Shaping a minibinder against a bacterial DUF952 protein

A glutamate sits in a loop of our target, between a leucine and a pair of glycines, offering both a charged tip and a short stalk to pack against. The target is a bacterial DUF952 domain-containing protein, and the binder is a helical miniprotein of 72 residues.

Target sequence: MFHIAQAARFEAAGRSGIYEPELYPLEGFIHCSFIEQVVPVANRLFKGQRNLVLLEFECAQLEAPVKLENLEGGEGLFPHLYGVLPVSAISTVHEFDCDTHGEFSLPAALSR

Starting binder: MNEYERRFLRWARRSPERAEAYRMGRALAEHGFFAPEVWERLAYLAESGNREKLREHAERMRRFLRARGIPF

In silico complex, binder last:
Amino acid sequence: MFHIAQAARFEAAGRSGIYEPELYPLEGFIHCSFIEQVVPVANRLFKGQRNLVLLEFECAQLEAPVKLENLEGGEGLFPHLYGVLPVSAISTVHEFDCDTHGEFSLPAALSR
Amino acid sequence: MNEYERRFLRWARRSPERAEAYRMGRALAEHGFFAPEVWERLAYLAESGNREKLREHAERMRRFLRARGIPF
Repeated sequence: MFHIAQAARFEAAGRSGIYEPELYPLEGFIHCSFIEQVVPVANRLFKGQRNLVLLEFECAQLEAPVKLENLEGGEGLFPHLYGVLPVSAISTVHEFDCDTHGEFSLPAALSR
Repeated sequence: MNEYERRFLRWARRSPERAEAYRMGRALAEHGFFAPEVWERLAYLAESGNREKLREHAERMRRFLRARGIPF
């Protein structure tokens, strides 16, 4: 399972041991994605943005509930983590950069 | 004003309680705490009749603004 994070927010989590996106208190959950949802989400919501990382983590490492929801009326269900993300649950941190047109693609390690 | 904000405002003008939710969304947007999907979520929850989720979201918006001393 994946989450697109601001690099600075993830760096701060390295010191505290817990990742919390800036707007978590407002939203009450962390937006997550299955691998096939990562690029569509990135290109819809993050197009052209720099200083991002893609966090990879296993649901089995989480104590907080993950709910499959559609709260925006689009197609499909997205995993929402109703709690903060422990850094210990993150298995891989991928570099996540857009091209010169602001479009994202999967990191090479995940492309197959 | 984007399409989703306009749709949510149309719903919100129907009562003073609903109007508070719109004012909270505007205050968040004006102070740079706007996520692009927030208006989309609010409009969807309102139009689909998901009152429980909408109330929960409104309560979080209220707490967030009050914790920062932002009037609405």

That glutamate is the target's Glu72. Every structure and binding verdict here comes from calculation, not experiment. Each step places mutations in the reference, the best binder so far, and is compared with it.

What happens if we begin with A35S and R41E in helix 3 and K53I in helix 4?

Prediction: The variant binds more weakly, and its pose is uncertain. Binder Arg41 forms salt bridges with target Glu27 and Glu72, so a glutamate there may face repulsion. Lys53 also has a salt bridge to lose, with target Glu69, so the cause may be shared.

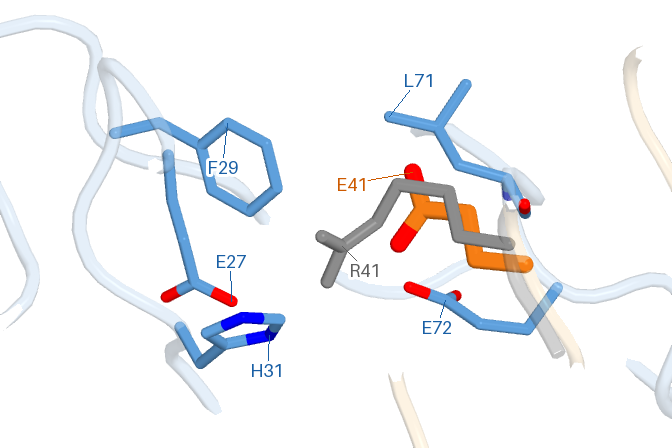
R41E overlaid on the reference pose near target Glu27, His31 and Glu72, with the old side chain gray, the new one orange and target residues blue. Dashes in these pictures mark polar contacts in a single prediction; a bond that most other predictions lack is treated as absent in the text.

What about E37H and E40G, both in helix 3?

Prediction: Binding is much tighter. Binder Glu37 lies near the like charge of target Glu27, whereas histidine hydrogen bonds to target His31 and Glu72 and packs against both, as well as Leu45. Gly40 gives up a salt bridge to target Arg44, and the binder's Arg41 loses its own bridges. Relieving repulsion plausibly helps, though neither mutation is tested alone. Both are carried forward.

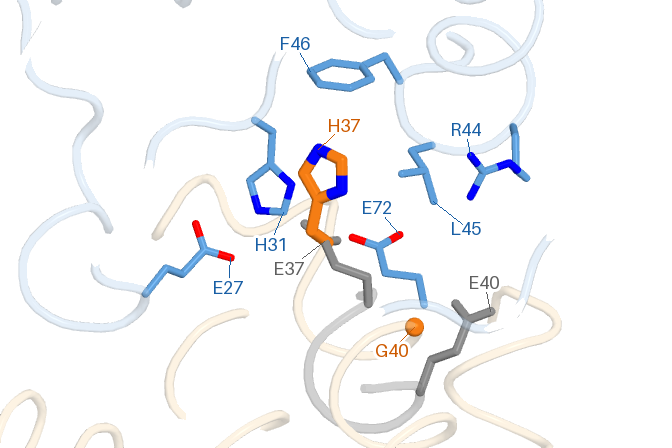
E37H and E40G beside target Glu27, His31, Arg44, Leu45 and Glu72.

Suppose we make F33N in the loop before helix 3, with P36F and H37Q in the helix itself?

Prediction: This binder holds on more weakly. Asn33 loses the phenylalanine's packing on target Glu22 and Leu23, and Phe36 keeps target Leu45 but not Phe46. Gln37 makes neither of the histidine's hydrogen bonds, which suggests that polarity alone is not enough there.

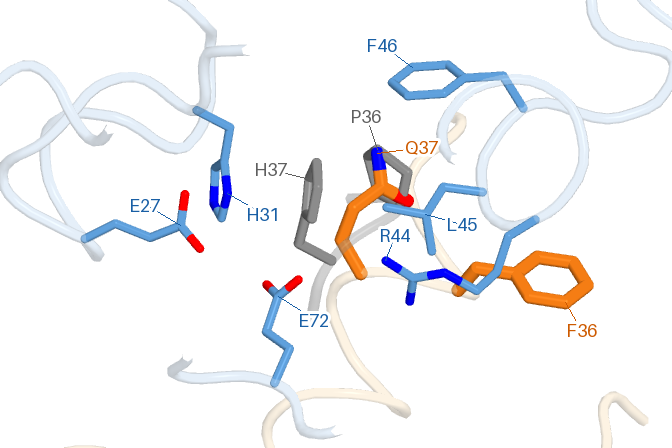
H37Q and P36F with target His31, Leu45, Phe46 and Glu72.

How does the design respond to L28W in helix 2 and M61F in helix 4?

Prediction: It binds far more weakly, with no reliable pose. In the reference, Met61 rests on target Leu26 and Leu28 grazes it. Two rigid aromatic rings may crowd that spot or disturb the binder's own packing.

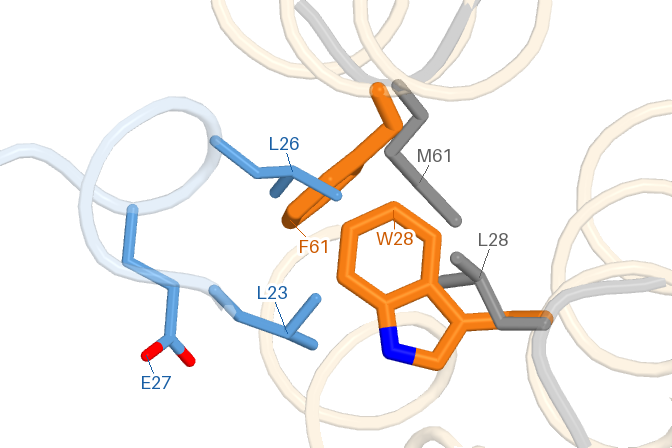
L28W and M61F overlaid on the reference pose near target Leu23, Leu26 and Glu27.

Now take V38I in helix 3 and E52R in helix 4: what follows?

Prediction: The pair binds much more tightly and enters the reference. Neither original residue touches the target steadily. Afterward, Ile38 only brushes target Leu26, and Arg52 still has no steady partner. The contacts do not explain so large a gain.

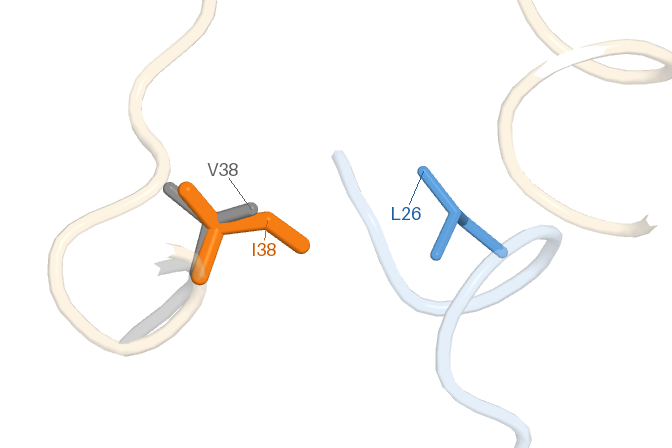
V38I beside target Leu26.

What do F34Q in the loop and H57L in helix 4 do?

Prediction: Binding weakens. Binder Phe34 packs against target Gln6, Phe46, Gln49 and Leu52, with a backbone hydrogen bond to Glu22. Glutamine keeps Gln6 and hydrogen bonds to Gln49, perhaps too little in return for the ring's packing here. Position 57 skims target Leu26 either way.

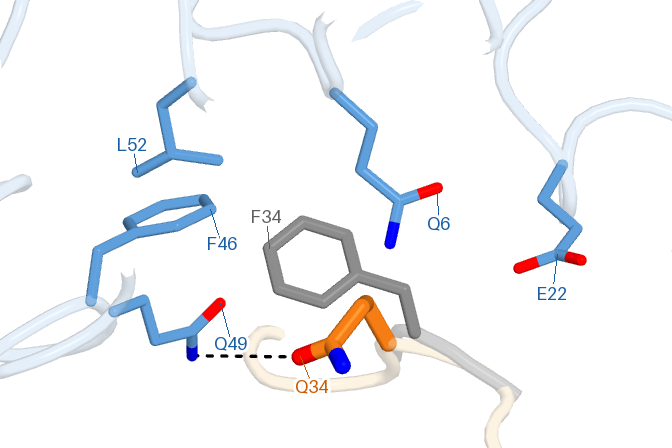
F34Q among target Gln6, Glu22, Phe46, Gln49 and Leu52.

Where do L28D in helix 2 and R41L in helix 3 take us?

Prediction: To much weaker binding, without a dependable pose. Aspartate puts a charge where the binder lightly meets the nonpolar target Leu26. Leu41 could in principle pack on target Leu71 as the arginine does, but offers no positive charge to the nearby glutamates. Either could matter.

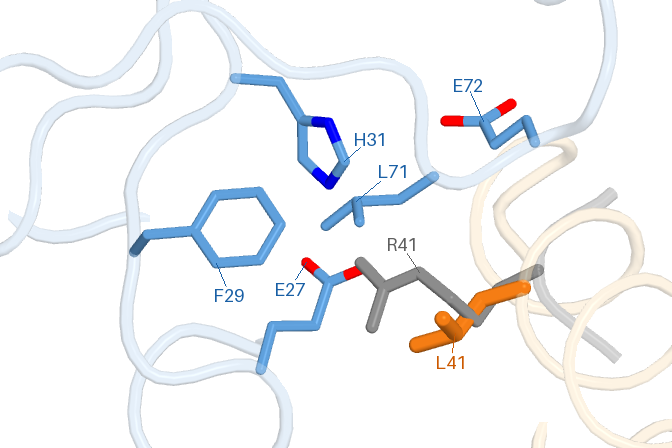
R41L overlaid on the reference pose near target Glu27, Phe29, Leu71 and Glu72.

And if helix 3 receives H37M and Y44D?

Prediction: The variant binds far more weakly. Met37 packs on target Leu23 and Phe46, abandoning the hydrogen bonds to His31 and Glu72. Asp44 gains a salt bridge to target Arg44 but loses the tyrosine's cover over target Leu71, Glu72 and Gly73. The new contacts seem a poor exchange for that grip on the loop.

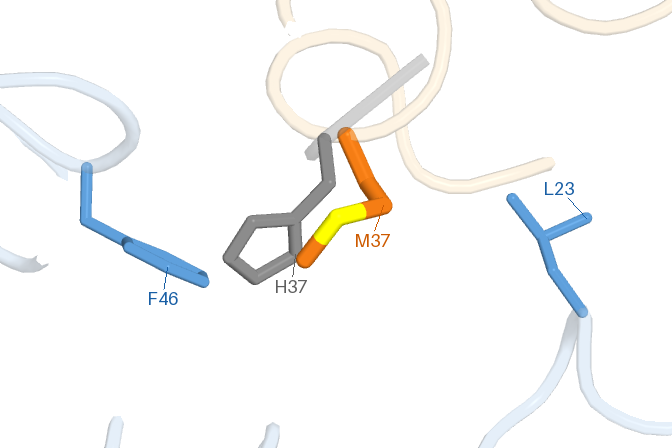
H37M near target Leu23 and Phe46, with the reference laid onto the new pose.

What should we expect from F33A in the loop and R41P in helix 3?

Prediction: Binding is much weaker. Ala33 scarcely reaches target Glu22 and Leu23, where phenylalanine packs. Pro41 still meets target Leu71, but proline lacks the backbone NH a helix needs and may distort it. Consistent with that, binder His37 loses its hydrogen bond to target His31.

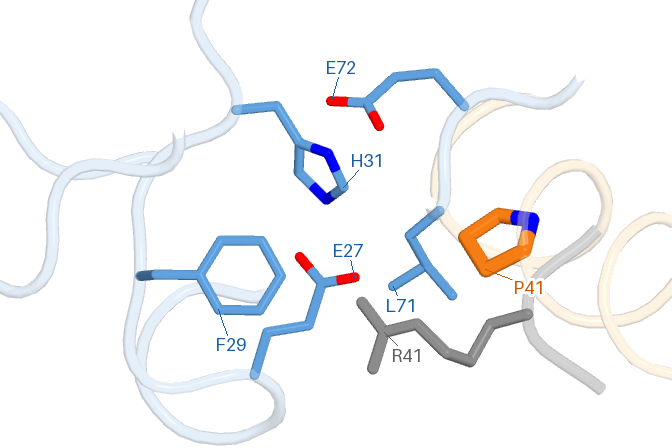
R41P with target Glu27, Phe29, His31, Leu71 and Glu72.

How do Y4F and R10E in helix 1 fare alongside F34Q?

Prediction: Together they bind far more weakly. Binder Tyr4 hydrogen bonds to target Arg44 and packs on it and Leu45, while Phe4, lacking the hydroxyl, makes no lasting contact. Gln34 keeps only target Phe46, and position 10 has no steady contact in either form. The hydroxyl may help anchor helix 1, but this step does not isolate it.

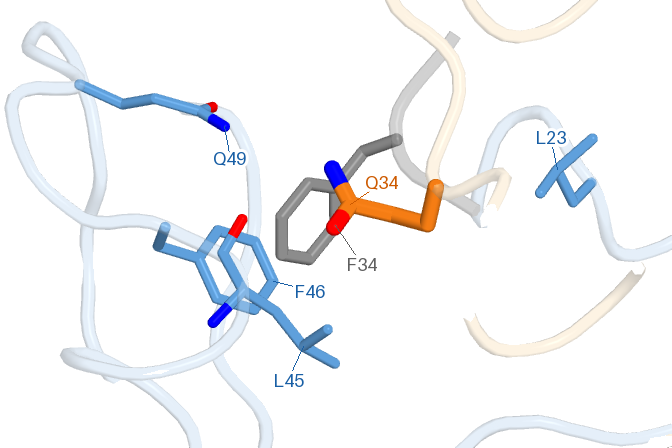
F34Q near target Leu23, Leu45, Phe46 and Gln49, with the reference laid onto the new pose.

What comes of R41I in helix 3 with R60M in helix 4?

Prediction: Much weaker binding follows, and no trustworthy pose emerges. In the reference, Arg41 lies against target Leu71 and Arg60 hydrogen bonds to the backbone of target Leu26. Methionine cannot donate that bond, and the pair removes positive charge facing an acidic surface, a plausible further cost.

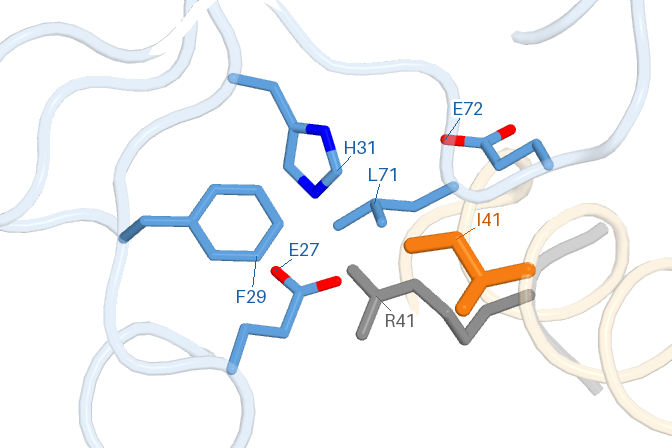
R41I overlaid on the reference pose near target Glu27, Phe29, Leu71 and Glu72.

What if G40E restores the starting glutamate in helix 3, with H57F in helix 4?

Prediction: The design binds more weakly. Glu40 regains its salt bridge to target Arg44, and Phe57 packs on target Leu26. However, Glu40 also sits near the like charge of target Glu72, and binder His37 loses its hold on that residue. This loss may outweigh the additions.

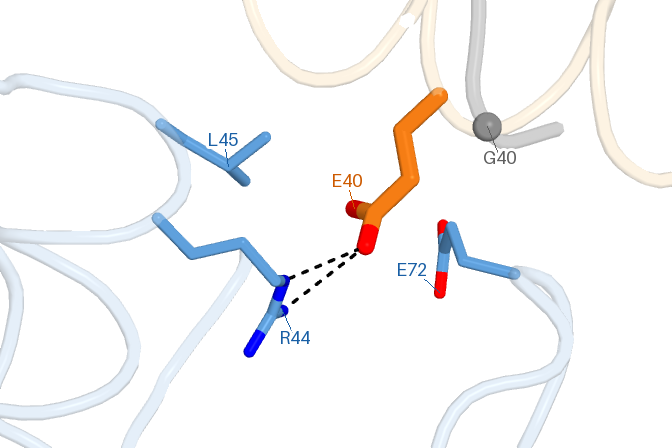
G40E beside target Arg44, Leu45 and Glu72.

Consider I38Y in helix 3 and F64I in helix 4: which way does binding move?

Prediction: It becomes far weaker, with the pose left unresolved. Binder Phe64 spreads across target Leu23, Pro25 and Leu26, a patch that isoleucine probably covers less well. Tyrosine may also be too bulky where Ile38 just reaches target Leu26.

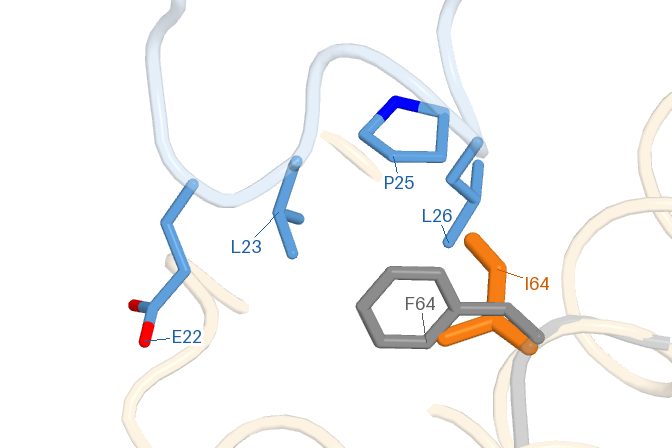
F64I overlaid on the reference pose near target Glu22, Leu23, Pro25 and Leu26.

What is the effect of F34I in the loop with P36R and Y44F in helix 3?

Prediction: The variant binds much more weakly and cannot be placed with confidence. In the reference, Phe34 packs around target Phe46, Pro36 on target Leu45 and Phe46, and Tyr44 on the target's Glu72 loop. Arginine brings bulk and charge to a nonpolar spot, but with all these changed we cannot single it out.

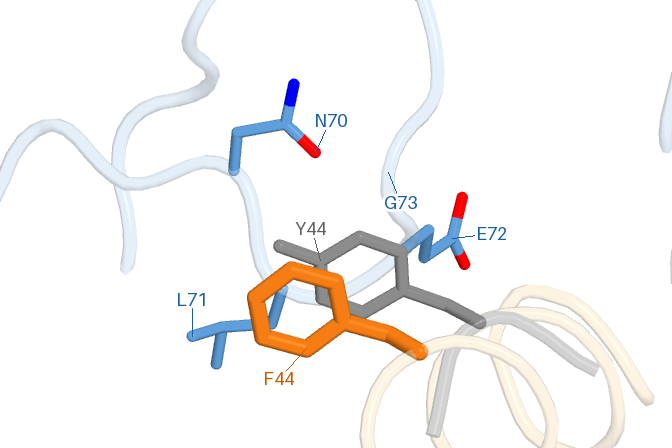
Y44F beside target Asn70, Leu71, Glu72 and Gly73.

How about F33Q in the loop and M61Y in helix 4?

Prediction: Binding is far weaker, and the pose is doubtful. Glutamine removes the ring that lies on target Glu22 and Leu23, while tyrosine replaces the flexible methionine on target Leu26. Both echo earlier substitutions at these positions, although neither is tested alone.

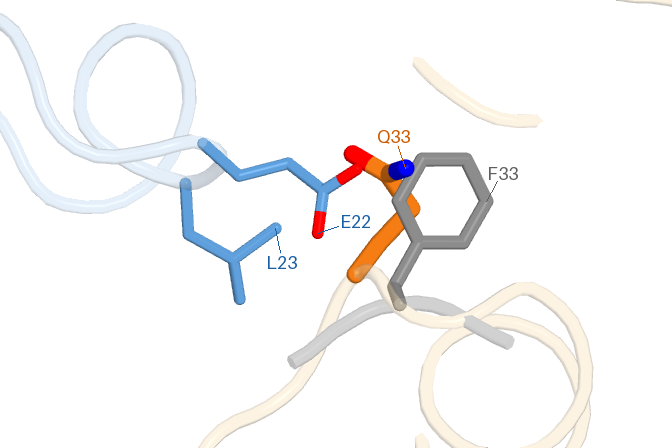
F33Q overlaid on the reference pose near target Glu22 and Leu23.

What happens with F34Y in the loop and M61F in helix 4?

Prediction: The binder attaches much more weakly, in a shifted pose. Phe61 still packs on target Leu26, but Tyr34 has no steady contact, and binder Tyr4 leaves target Arg44 and Leu45. Either the added hydroxyl or the new ring might force the shift.

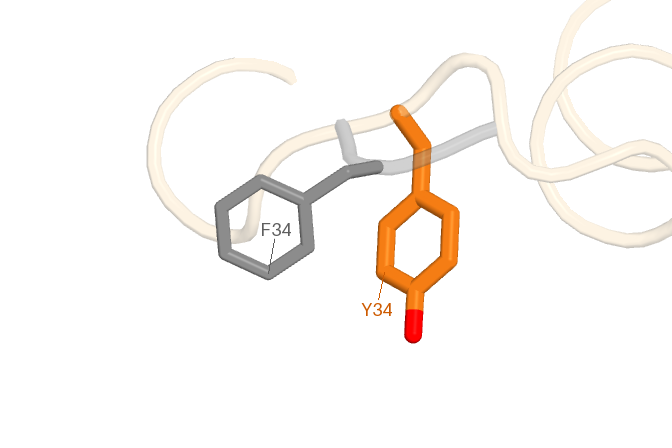
F34Y with the reference laid onto the new pose, and no target residue close enough to draw.

And what of F34Q and H57L again, now with P36G in helix 3?

Prediction: This combination binds more tightly and becomes the reference. Gln34 packs on target Phe46 and hydrogen bonds to Gln49, Gly36 only grazes target Leu45, and Leu57 still skims target Leu26. Binder Tyr4 now packs on target Glu72, binder Arg7 hydrogen bonds to that glutamate's backbone, and Leu28 settles on target Leu26. Since F34Q and H57L by themselves are predicted to weaken binding, P36G makes the difference in this background, perhaps by letting the helices reseat.

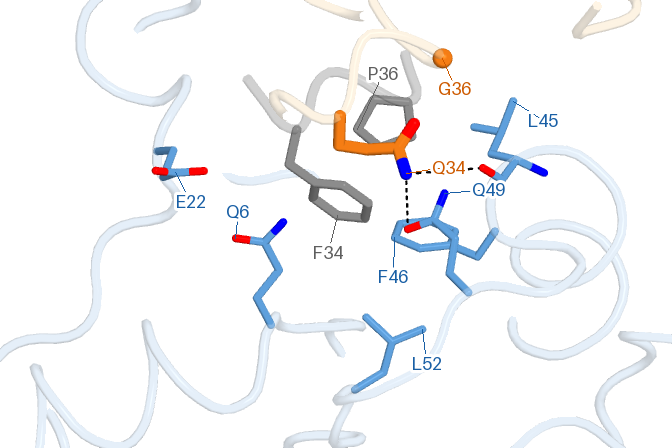
F34Q and P36G near target Gln6, Leu45, Phe46 and Gln49.

This is the best design overall, carrying F34Q, P36G, E37H, V38I, E40G, E52R and H57L. It is predicted to bind much more tightly than the start, with a confidently modelled interface.

Final binder: MNEYERRFLRWARRSPERAEAYRMGRALAEHGFQAGHIWGRLAYLAESGNRRKLRELAERMRRFLRARGIPF

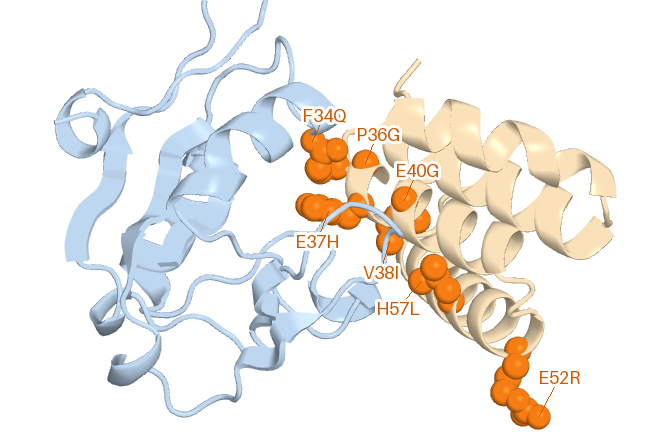
The final complex, with the target pale blue, the binder pale orange and the side chains that differ from the start as orange spheres.

So what does this target want? Around its Glu72 loop, the predictions favor a binder histidine at 37 to hydrogen bond and pack, a tyrosine at 44 to cover the loop, and an arginine at 41 to lie on target Leu71 and pair with Glu27. From helix 1, Tyr4 engages target Arg44 and Leu45, while Arg7 reaches the loop's backbone.

Around target Leu23 and Leu26, they favor nonpolar cover from binder Leu28, Phe33, Met61 and Phe64, with Arg60 bonding to the target backbone. Glycine suits positions 36 and 40 in this design, and glutamine at 34 is favored only in the company of Gly36. Ile38 and Arg52 come as a pair whose predicted benefit remains unexplained.

The predictions argue against acidic side chains at 37, 40 and 41, aromatic rings at 61, and losing the ring at 33 or the arginine at 41. Because the mutations arrive in groups, these preferences are inferences, and an added salt bridge or packing contact is no guarantee of tighter predicted binding.